User: How does this starting design, an 85-residue minibinder, sit on its target, a CBM-cenC domain-containing protein from Halomonadaceae?

Target: MHRKLFSRGLLLALPWIAVPALAADGHDLTFQGDAGFGGPHGGQAVEAALIDAESGEVLATQSGEVSADADPAFSLDFPGALEEGGSYKVNYWIDSNFGGGTVGSCDEPQQDHQWSRTIEMSDGAVSHVETHDPSSLTAVCDSFE

Starting design: MEDIDESGLDFSPEQFRKLHRLLREYIPIIKAIKRAGASLEEKHAFERFAYRVFKEEIGLTKEQEFQLAQYMYALFDHYFYRGRQ

Backbone model:
Amino acid sequence: MHRKLFSRGLLLALPWIAVPALAADGHDLTFQGDAGFGGPHGGQAVEAALIDAESGEVLATQSGEVSADADPAFSLDFPGALEEGGSYKVNYWIDSNFGGGTVGSCDEPQQDHQWSRTIEMSDGAVSHVETHDPSSLTAVCDSFE
Amino acid sequence: MEDIDESGLDFSPEQFRKLHRLLREYIPIIKAIKRAGASLEEKHAFERFAYRVFKEEIGLTKEQEFQLAQYMYALFDHYFYRGRQ
């Protein structure tokens, strides 16, 4: 059965046609930043790339906005992305423009704050919470356009 | 005033003198901005301005600019945001 969401014969005004989700073979990753991100980064965009640590392949990207007052300050979901026996890391950046640079573009770590984090695997779904760390910036823009 | 760890800075003695001169000027300003109840947007704008001034005044290599960014990120985290948890 083919689910073509925008048929020519149907000029529907409703943009939210349900796209059938592929049943993922793997486990969900929830990647979060703790409340410590809220002061330094509240209101700023965050983007994360899930990386196959063995091949270096970018498997998926997700984006969000850092909340000034919430705990967690951000939460990004990678549904079904983690295969048993796999090794993964998350490369992420926040559009802080601390050292200048271009809004909406990942720039060098002195301009947009960036991190890389190895994911600790479990037997099922993984929930990872980053502690805000101002001292461990890592260049990750190659994982993003 | 509480010292932020300088061990990550590979600076010459002259670069450290300039850094310390700037810190004596800017830390009181940072404290005043916080005391005045500046918005997050205003604090973020000041952080960007201060980092640019420090880079220009000290005269840094690209590697030293990265080191300074990490130092100043920790400095602002300490004076603007720590103690809220």

Model: The structures and binding changes described here are all computed, not measured. The binder lays its second and third helices across a site made largely of loops. On helix 2, Leu40 rests on target Gly39 and Gly42, His44 and Arg48 hydrogen-bond to the target's backbone, and Glu47, Arg48 and Tyr51 gather around target Phe98.

On helix 3, Ala69 and Phe76 also meet target Phe98, while Tyr73 lies among target His41, His113, Trp115 and His132. Binder Phe66, Gln70 and Ala74 cover the area around target Pro134 and Leu137, Lys62 forms a salt bridge with target Glu108, and Tyr81 lies against target Gly39 and Pro40.

User: Is the p.Glu47Met candidate predicted to bind the target more strongly?

Model: No, it is predicted to bind far more weakly. Binder Glu47 lies against target Phe98, and although methionine often suits an aromatic neighbour, this candidate has no reliable placement on the target. The contacts leave the loss unexplained, and the starting design remains the incumbent.

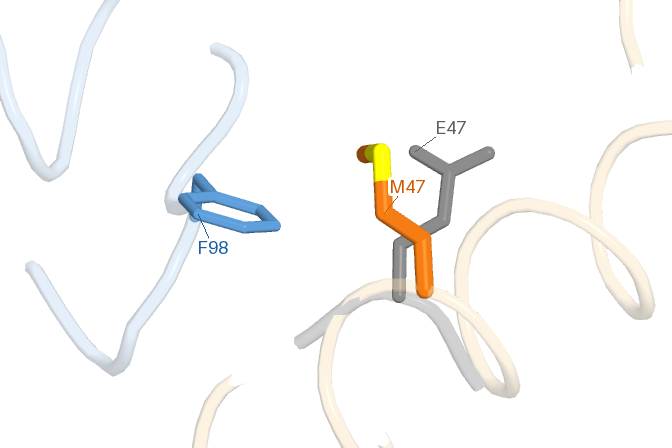
The site of p.Glu47Met beside target Phe98, with the old side chain gray, the new one orange and the target's residues blue. In every panel, a dashed line is a polar contact in that particular model; the discussion ignores those that don't recur across predictions.

User: Briefly: p.Leu40Val and binding?

Model: It greatly impairs predicted binding. Binder Leu40 covers target Gly39 and Gly42, whereas the valine candidate finds no dependable binding mode. Valine is shorter and less comfortable in a helix, which may matter in this design. Leucine stays.

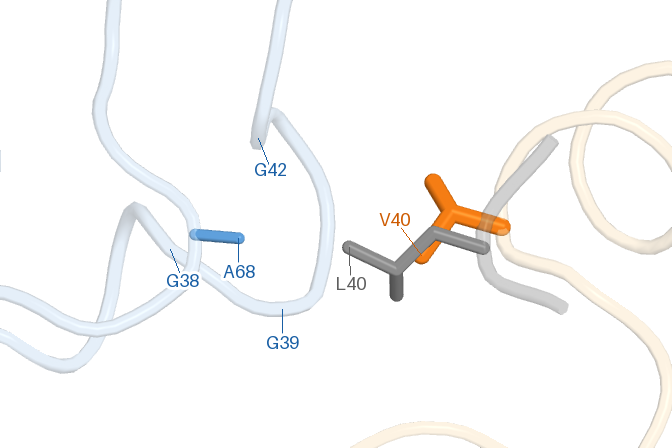
The substitution p.Leu40Val, with target Gly38, Gly39, Gly42 and Ala68.

User: Does p.Leu40Glu do anything to binding at all?

Model: Yes, it is predicted to weaken it severely. Again no convincing complex emerges, so it is dropped. The target glycines that leucine covers offer no positive charge, and a carboxylate may be costly to bury against them.

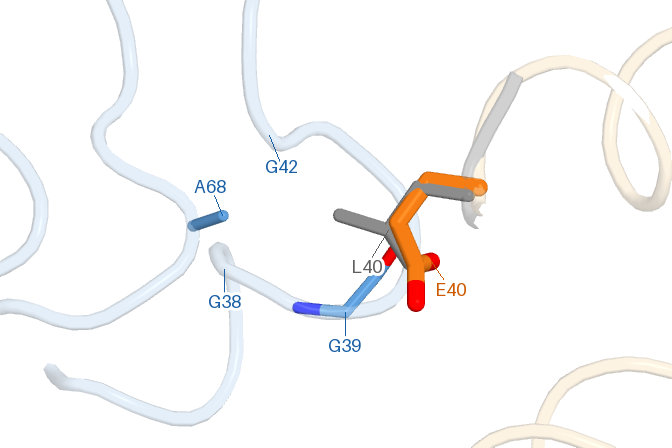
Target Gly38, Gly39, Gly42 and Ala68 around p.Leu40Glu.

User: Estimate whether p.Ala74Met improves, impairs, or maintains binding.

Model: It likely improves it, by prediction, and this candidate becomes the incumbent. On helix 3, Ala74 touches only target Pro134, while methionine extends to Ser135 as well. Binder Gln70 now meets target Ser135 and hydrogen-bonds to its backbone, and binder Asp77 settles against target Pro134. A long, flexible side chain seems to help the helix fit this loop.

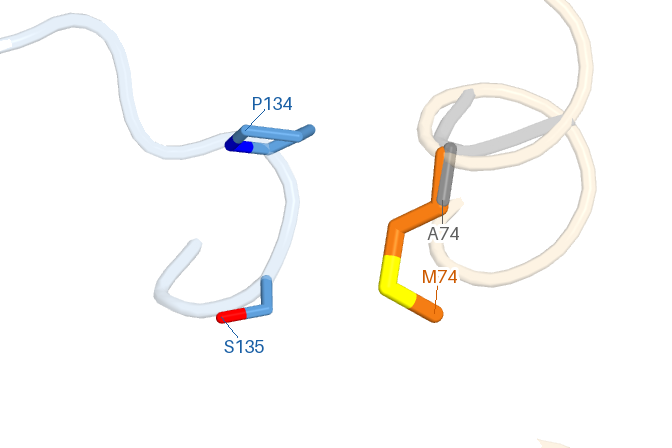
The substitution p.Ala74Met next to target Pro134 and Ser135.

User: Is p.Ala69Ser + p.Tyr81Asn predicted to bind more strongly than that?

Model: No, it is expected to bind far more weakly, and neither substitution is kept. Binder Ser69 retains alanine's contact with target Gln110 but loses Phe98, while Asn81 still meets target Gly39 and Pro40. On helix 2, His44 loses its packing against target Pro40 and His41, and Glu47 leaves target Phe98. Both substitutions reduce nonpolar character, which may loosen the fit, but their shares cannot be separated.

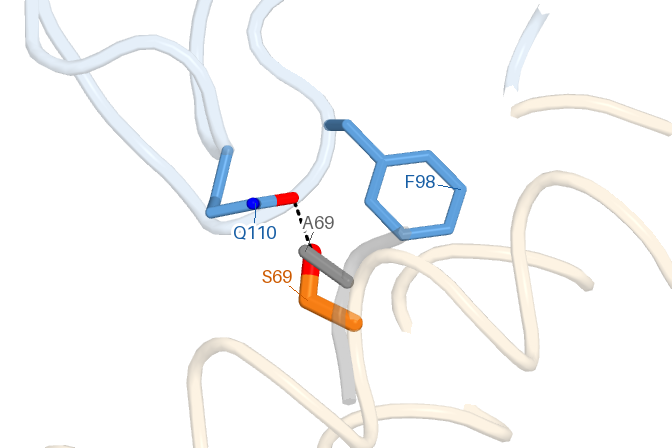
The p.Ala69Ser site, with target Phe98 and Gln110.

User: In short, what about p.Gly8Asn + p.Tyr73Lys and binding?

Model: The pair sharply impairs modelled binding and is discarded. The candidate cannot be placed with any certainty. Binder Gly8 is in a loop with no lasting target contact, whereas Tyr73 hydrogen-bonds to target His41 and His132 and nestles against His113, Trp115, Pro134 and Leu137. Losing that ring and hydroxyl is the likelier cause, though the pair does not isolate it.

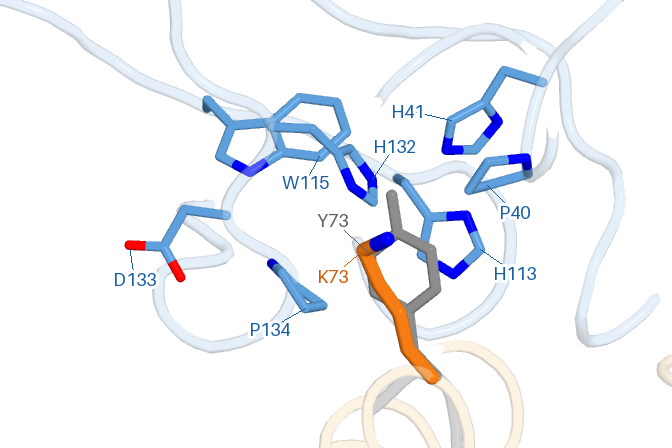
The p.Tyr73Lys site, with the candidate overlaid on the earlier design's pose, among target residues including His41, His113, Trp115 and His132.

User: Does p.His44Gln change binding at all?

Model: Yes, it weakens predicted binding greatly, so histidine stays. Binder His44 hydrogen-bonds to the backbone of target Gly39 and Pro40 and presses against Pro40 and His41. Glutamine can also donate hydrogen bonds, yet it yields no trustworthy complex, suggesting that the ring's shape and rigidity matter too.

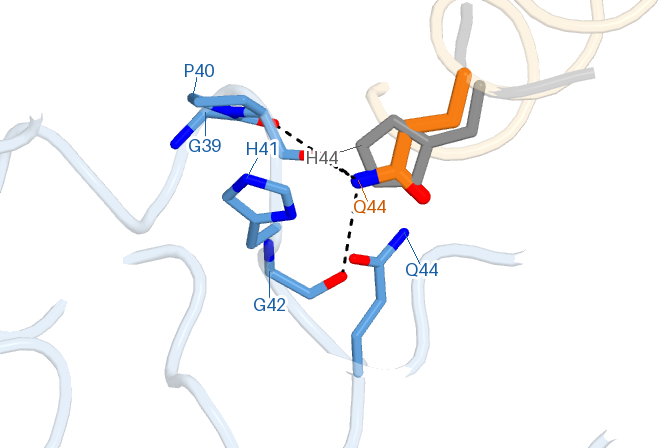
The binder substitution p.His44Gln, facing target Gly39, Pro40, His41, Gly42 and Gln44.

User: Would you estimate that p.Gln70Asn improves, impairs, or maintains binding?

Model: It likely impairs it, according to the prediction. From helix 3, Gln70 hydrogen-bonds to the backbone of target Ser135 and Leu137. Asparagine only grazes target Pro134 and Leu137, and binder Phe66 loses Leu137. The same amide on a shorter side chain apparently falls short of the loop, so glutamine is retained.

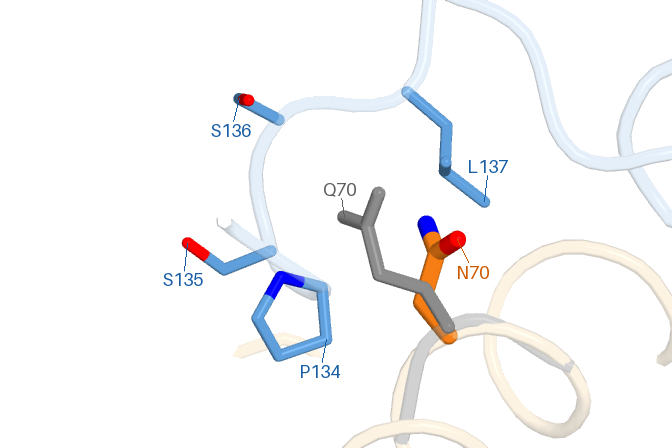
The substitution p.Gln70Asn alongside target Pro134, Ser135, Ser136 and Leu137.

User: Is the p.Lys62Leu candidate predicted to bind more strongly?

Model: No, its predicted binding is comparable, and the incumbent stands. Despite its salt bridge in the starting design, Lys62 on helix 3 only brushes target Gln110 in the incumbent. Leucine does likewise, so there seems little to gain or lose.

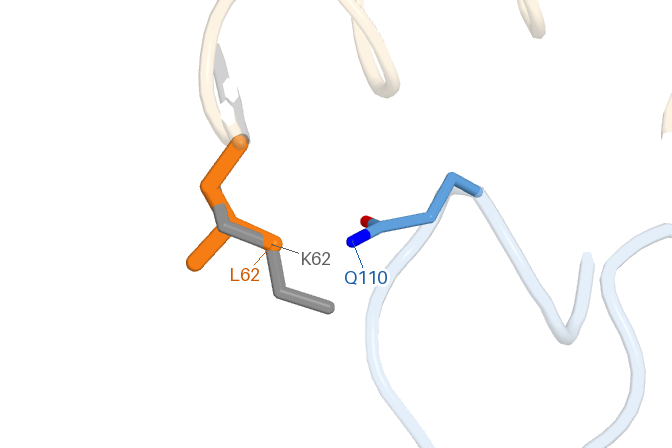
Target Gln110 near p.Lys62Leu.

User: Briefly: p.Asp77Tyr and binding?

Model: It improves computed binding and joins Met74 in the incumbent. On helix 3, Asp77 meets only target Pro134, while tyrosine spans Pro40, His132 and Pro134. Proline and histidine rings are good partners for an aromatic face, which plausibly explains the gain. Binder Gln70 also shifts its hydrogen bond from the backbone of target Ser135 to that of Pro134.

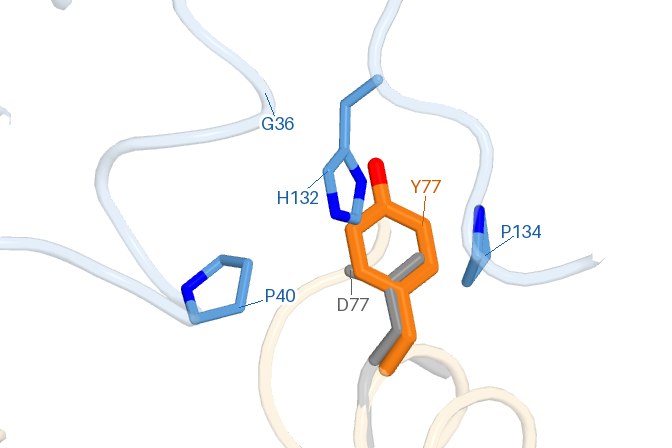
The substitution p.Asp77Tyr, with target Gly36, Pro40, His132 and Pro134.

User: Does p.Tyr81Trp do anything to binding at all?

Model: Not really, it is predicted to be about neutral, and the incumbent is unchanged. Either ring at binder position 81 lies against target Gly39 and Pro40, so the larger one finds no new partner.

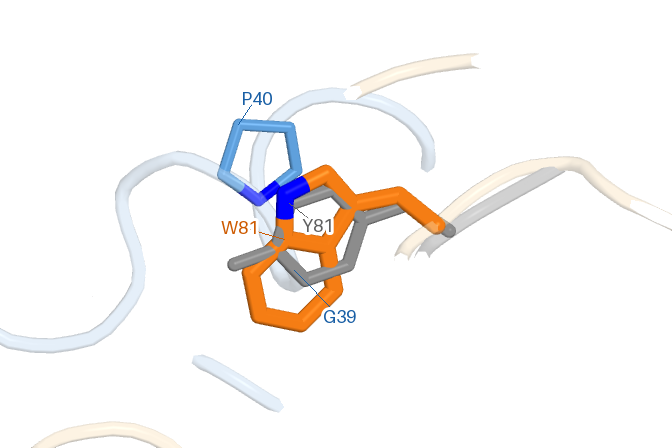
Target Gly39 and Pro40 beside p.Tyr81Trp.

User: Estimate whether p.Met74Trp improves, impairs, or maintains binding.

Model: It is expected to impair it, so methionine stays. Binder Trp74 keeps target Pro134 but gives up Ser135, and binder Gln70 loses its hydrogen bond to the Pro134 backbone. A broad, rigid ring probably follows this loop less well than a flexible chain.

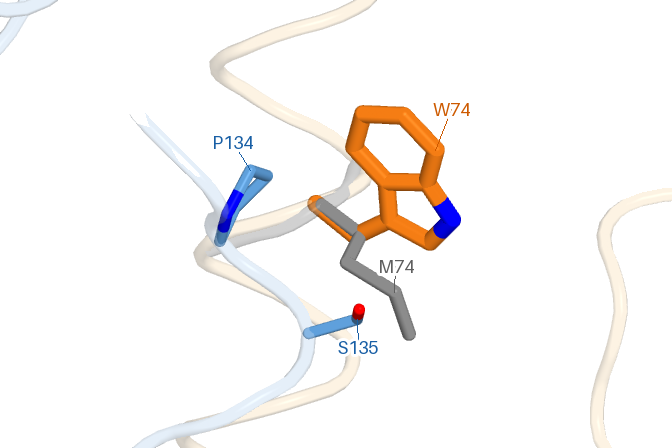
The substitution p.Met74Trp against target Pro134 and Ser135.

User: Is p.Ala69Arg predicted to give stronger binding?

Model: No, the prediction is for far weaker binding, and alanine remains. Binder Ala69 tucks its methyl group against target Phe98 and Gln110, while the arginine candidate has no credible docked arrangement. There is probably too little room for a long, charged side chain.

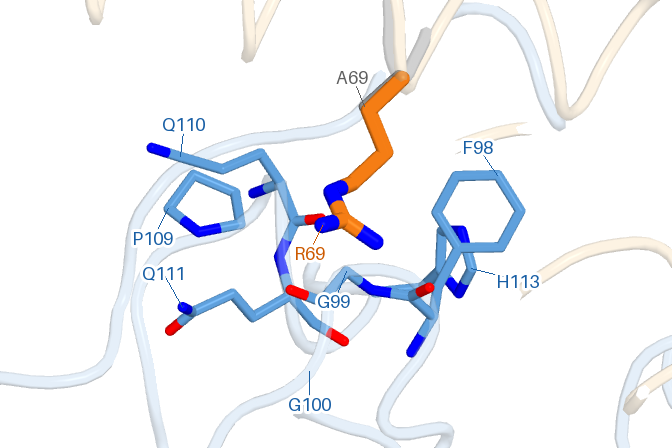
The p.Ala69Arg candidate overlaid on the earlier design's pose, near target residues including Phe98, Gln110, Gln111 and His113.

User: p.Leu40Ser and binding?

Model: It impairs predicted binding and is set aside. Where binder Leu40 covers target Gly39 and Gly42, serine scarcely reaches Gly39. A small polar group presumably leaves this stretch of backbone poorly covered.

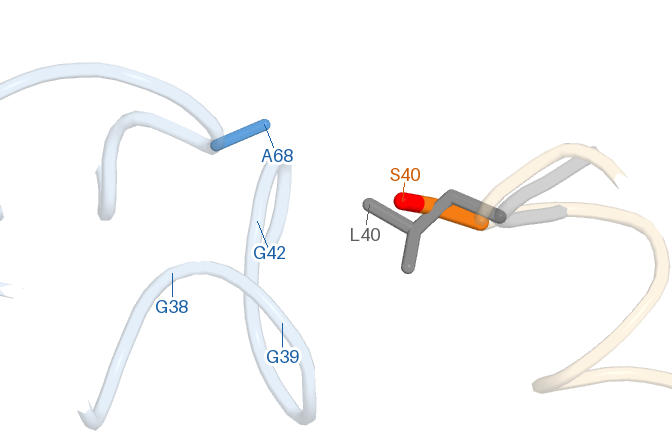
The p.Leu40Ser site, with target Gly38, Gly39, Gly42 and Ala68.

User: Does p.Lys62Tyr + p.Met74His affect binding at all?

Model: Yes, it weakens modelled binding, so neither is adopted. Binder Tyr62 turns a glancing contact with target Gln110 into a hydrogen bond, but His74 holds only target Pro134 and loses Ser135. That resembles the tryptophan result at position 74, although either substitution could be responsible here.

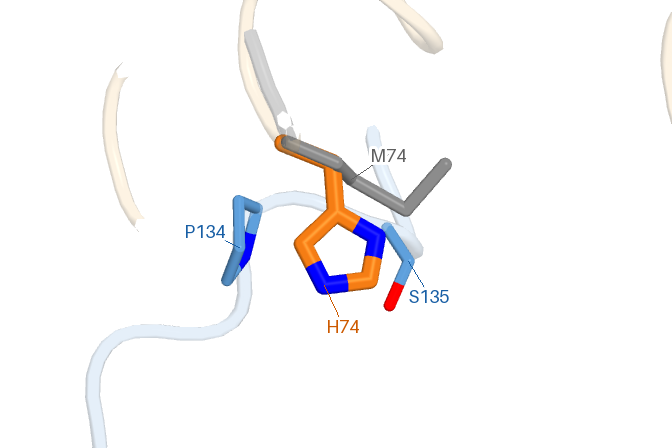
The p.Met74His site beside target Pro134 and Ser135.

User: What is your estimate for p.Leu40Val + p.Tyr81Trp: improved, impaired, or maintained binding?

Model: Improved, the prediction says, and both substitutions enter the incumbent. Binder Val40 trades leucine's packing for light touches on target Gly38, Gly39, Gly42 and Ala68, while Trp81 stays on target Gly39 and Pro40. Binder Phe66 gains target Glu108, and binder Glu47, Arg48 and Tyr51 all lose their packing with target Phe98.

These contacts do not readily explain the gain. Trp81 alone is about neutral, and Val40 fares very badly in the starting design, which lacks Met74, Tyr77 and Trp81. Valine's effect therefore seems to depend on the rest of the interface.

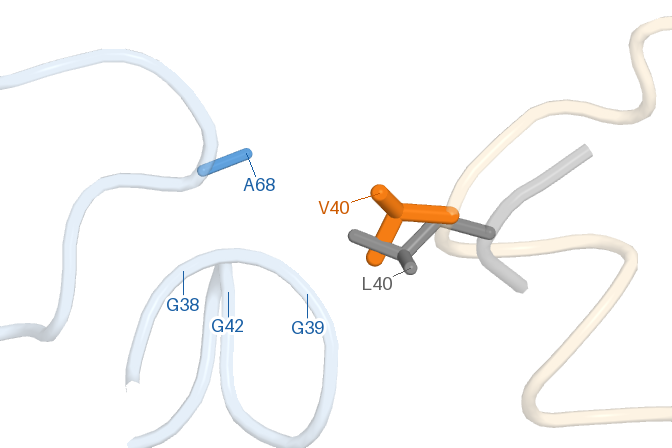
Target Gly38, Gly39, Gly42 and Ala68 around p.Leu40Val.

User: Is the p.Tyr51Gln candidate predicted to bind more strongly?

Model: No, it is predicted to bind more weakly, and tyrosine is kept. On helix 2, Tyr51 now rests on target Gly99, whereas glutamine meets Phe98. Binder Glu47 regains target Phe98 and binder Lys55 hydrogen-bonds to the Gly99 backbone, but binder Ala69 loses Phe98. The new contacts may not repay the loss of the aromatic ring and the snug alanine contact.

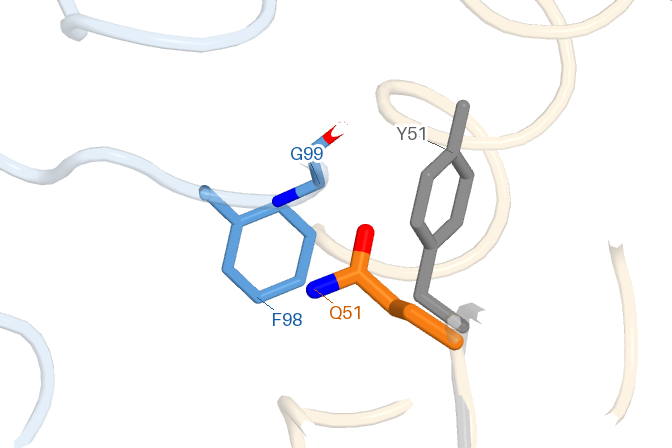
The substitution p.Tyr51Gln, with target Phe98 and Gly99.

User: Briefly: p.Phe66Leu + p.Tyr73Trp and binding?

Model: The pair heavily impairs predicted binding, and the incumbent holds. Binder Leu66 keeps target Glu108 but exchanges Gln110 for Gln111. Binder Trp73 picks up target Pro40 and Phe98, yet loses Leu137 and tyrosine's hydrogen bonds to target His41 and His132. The missing hydroxyl is a plausible cause, though the change at position 66 may contribute.

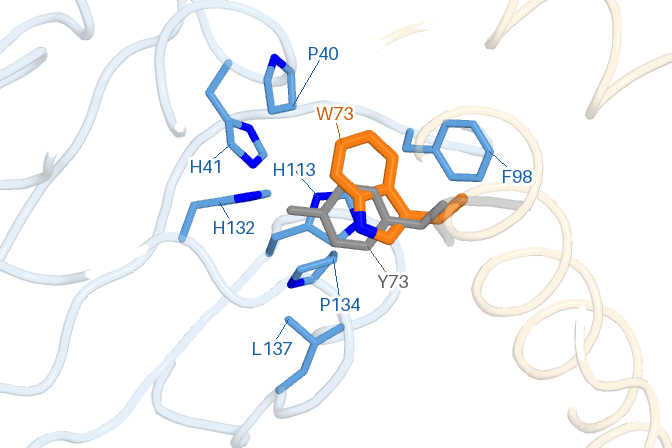
The p.Tyr73Trp site among target Pro40, His41, Phe98, His113, His132, Pro134 and Leu137.

User: Which design comes out best overall?

Model: The one carrying p.Leu40Val + p.Ala74Met + p.Asp77Tyr + p.Tyr81Trp. It is predicted to bind far better than the starting design, and its interface is modelled with confidence.

Final design: MEDIDESGLDFSPEQFRKLHRLLREYIPIIKAIKRAGASVEEKHAFERFAYRVFKEEIGLTKEQEFQLAQYMYMLFYHYFWRGRQ

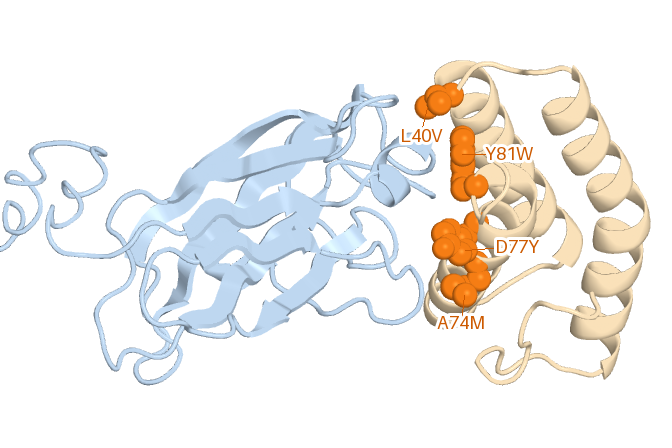
The whole final complex, with the target pale blue, the binder pale orange and the side chains that differ from the start as orange spheres.

User: What does this target want from a binder?

Model: The predictions favor close nonpolar cover of the target's prolines and glycines, together with well-placed hydrogen bonds. The clearest gains lie around target Pro134: flexible methionine at binder position 74, in preference to alanine or tryptophan, and tyrosine at 77. They also favor histidine at binder position 44 and the reach of glutamine at 70, both bonding to target backbone. Binder Tyr73 appears central through its bonds to target His41 and His132, though it is only replaced alongside other substitutions.

Along target Ser96 to Gly99, the favored binder has Arg48 bonding to backbone, aromatic Tyr51 and Phe76, and a small Ala69. Binder Phe66 covers target Glu108 and Gln110, and an aromatic ring at 81 covers target Gly39 and Pro40. Binder position 40 prefers a nonpolar residue, with valine favored only in the design that also has Met74, Tyr77 and Trp81, while position 62 accepts lysine or leucine.

In the binder, the predictions argue against glutamate or serine at 40, glutamine at 44 or 51, methionine at 47, a bulky charged residue at 69, a shortened amide at 70 and, more tentatively, giving up tyrosine at 73.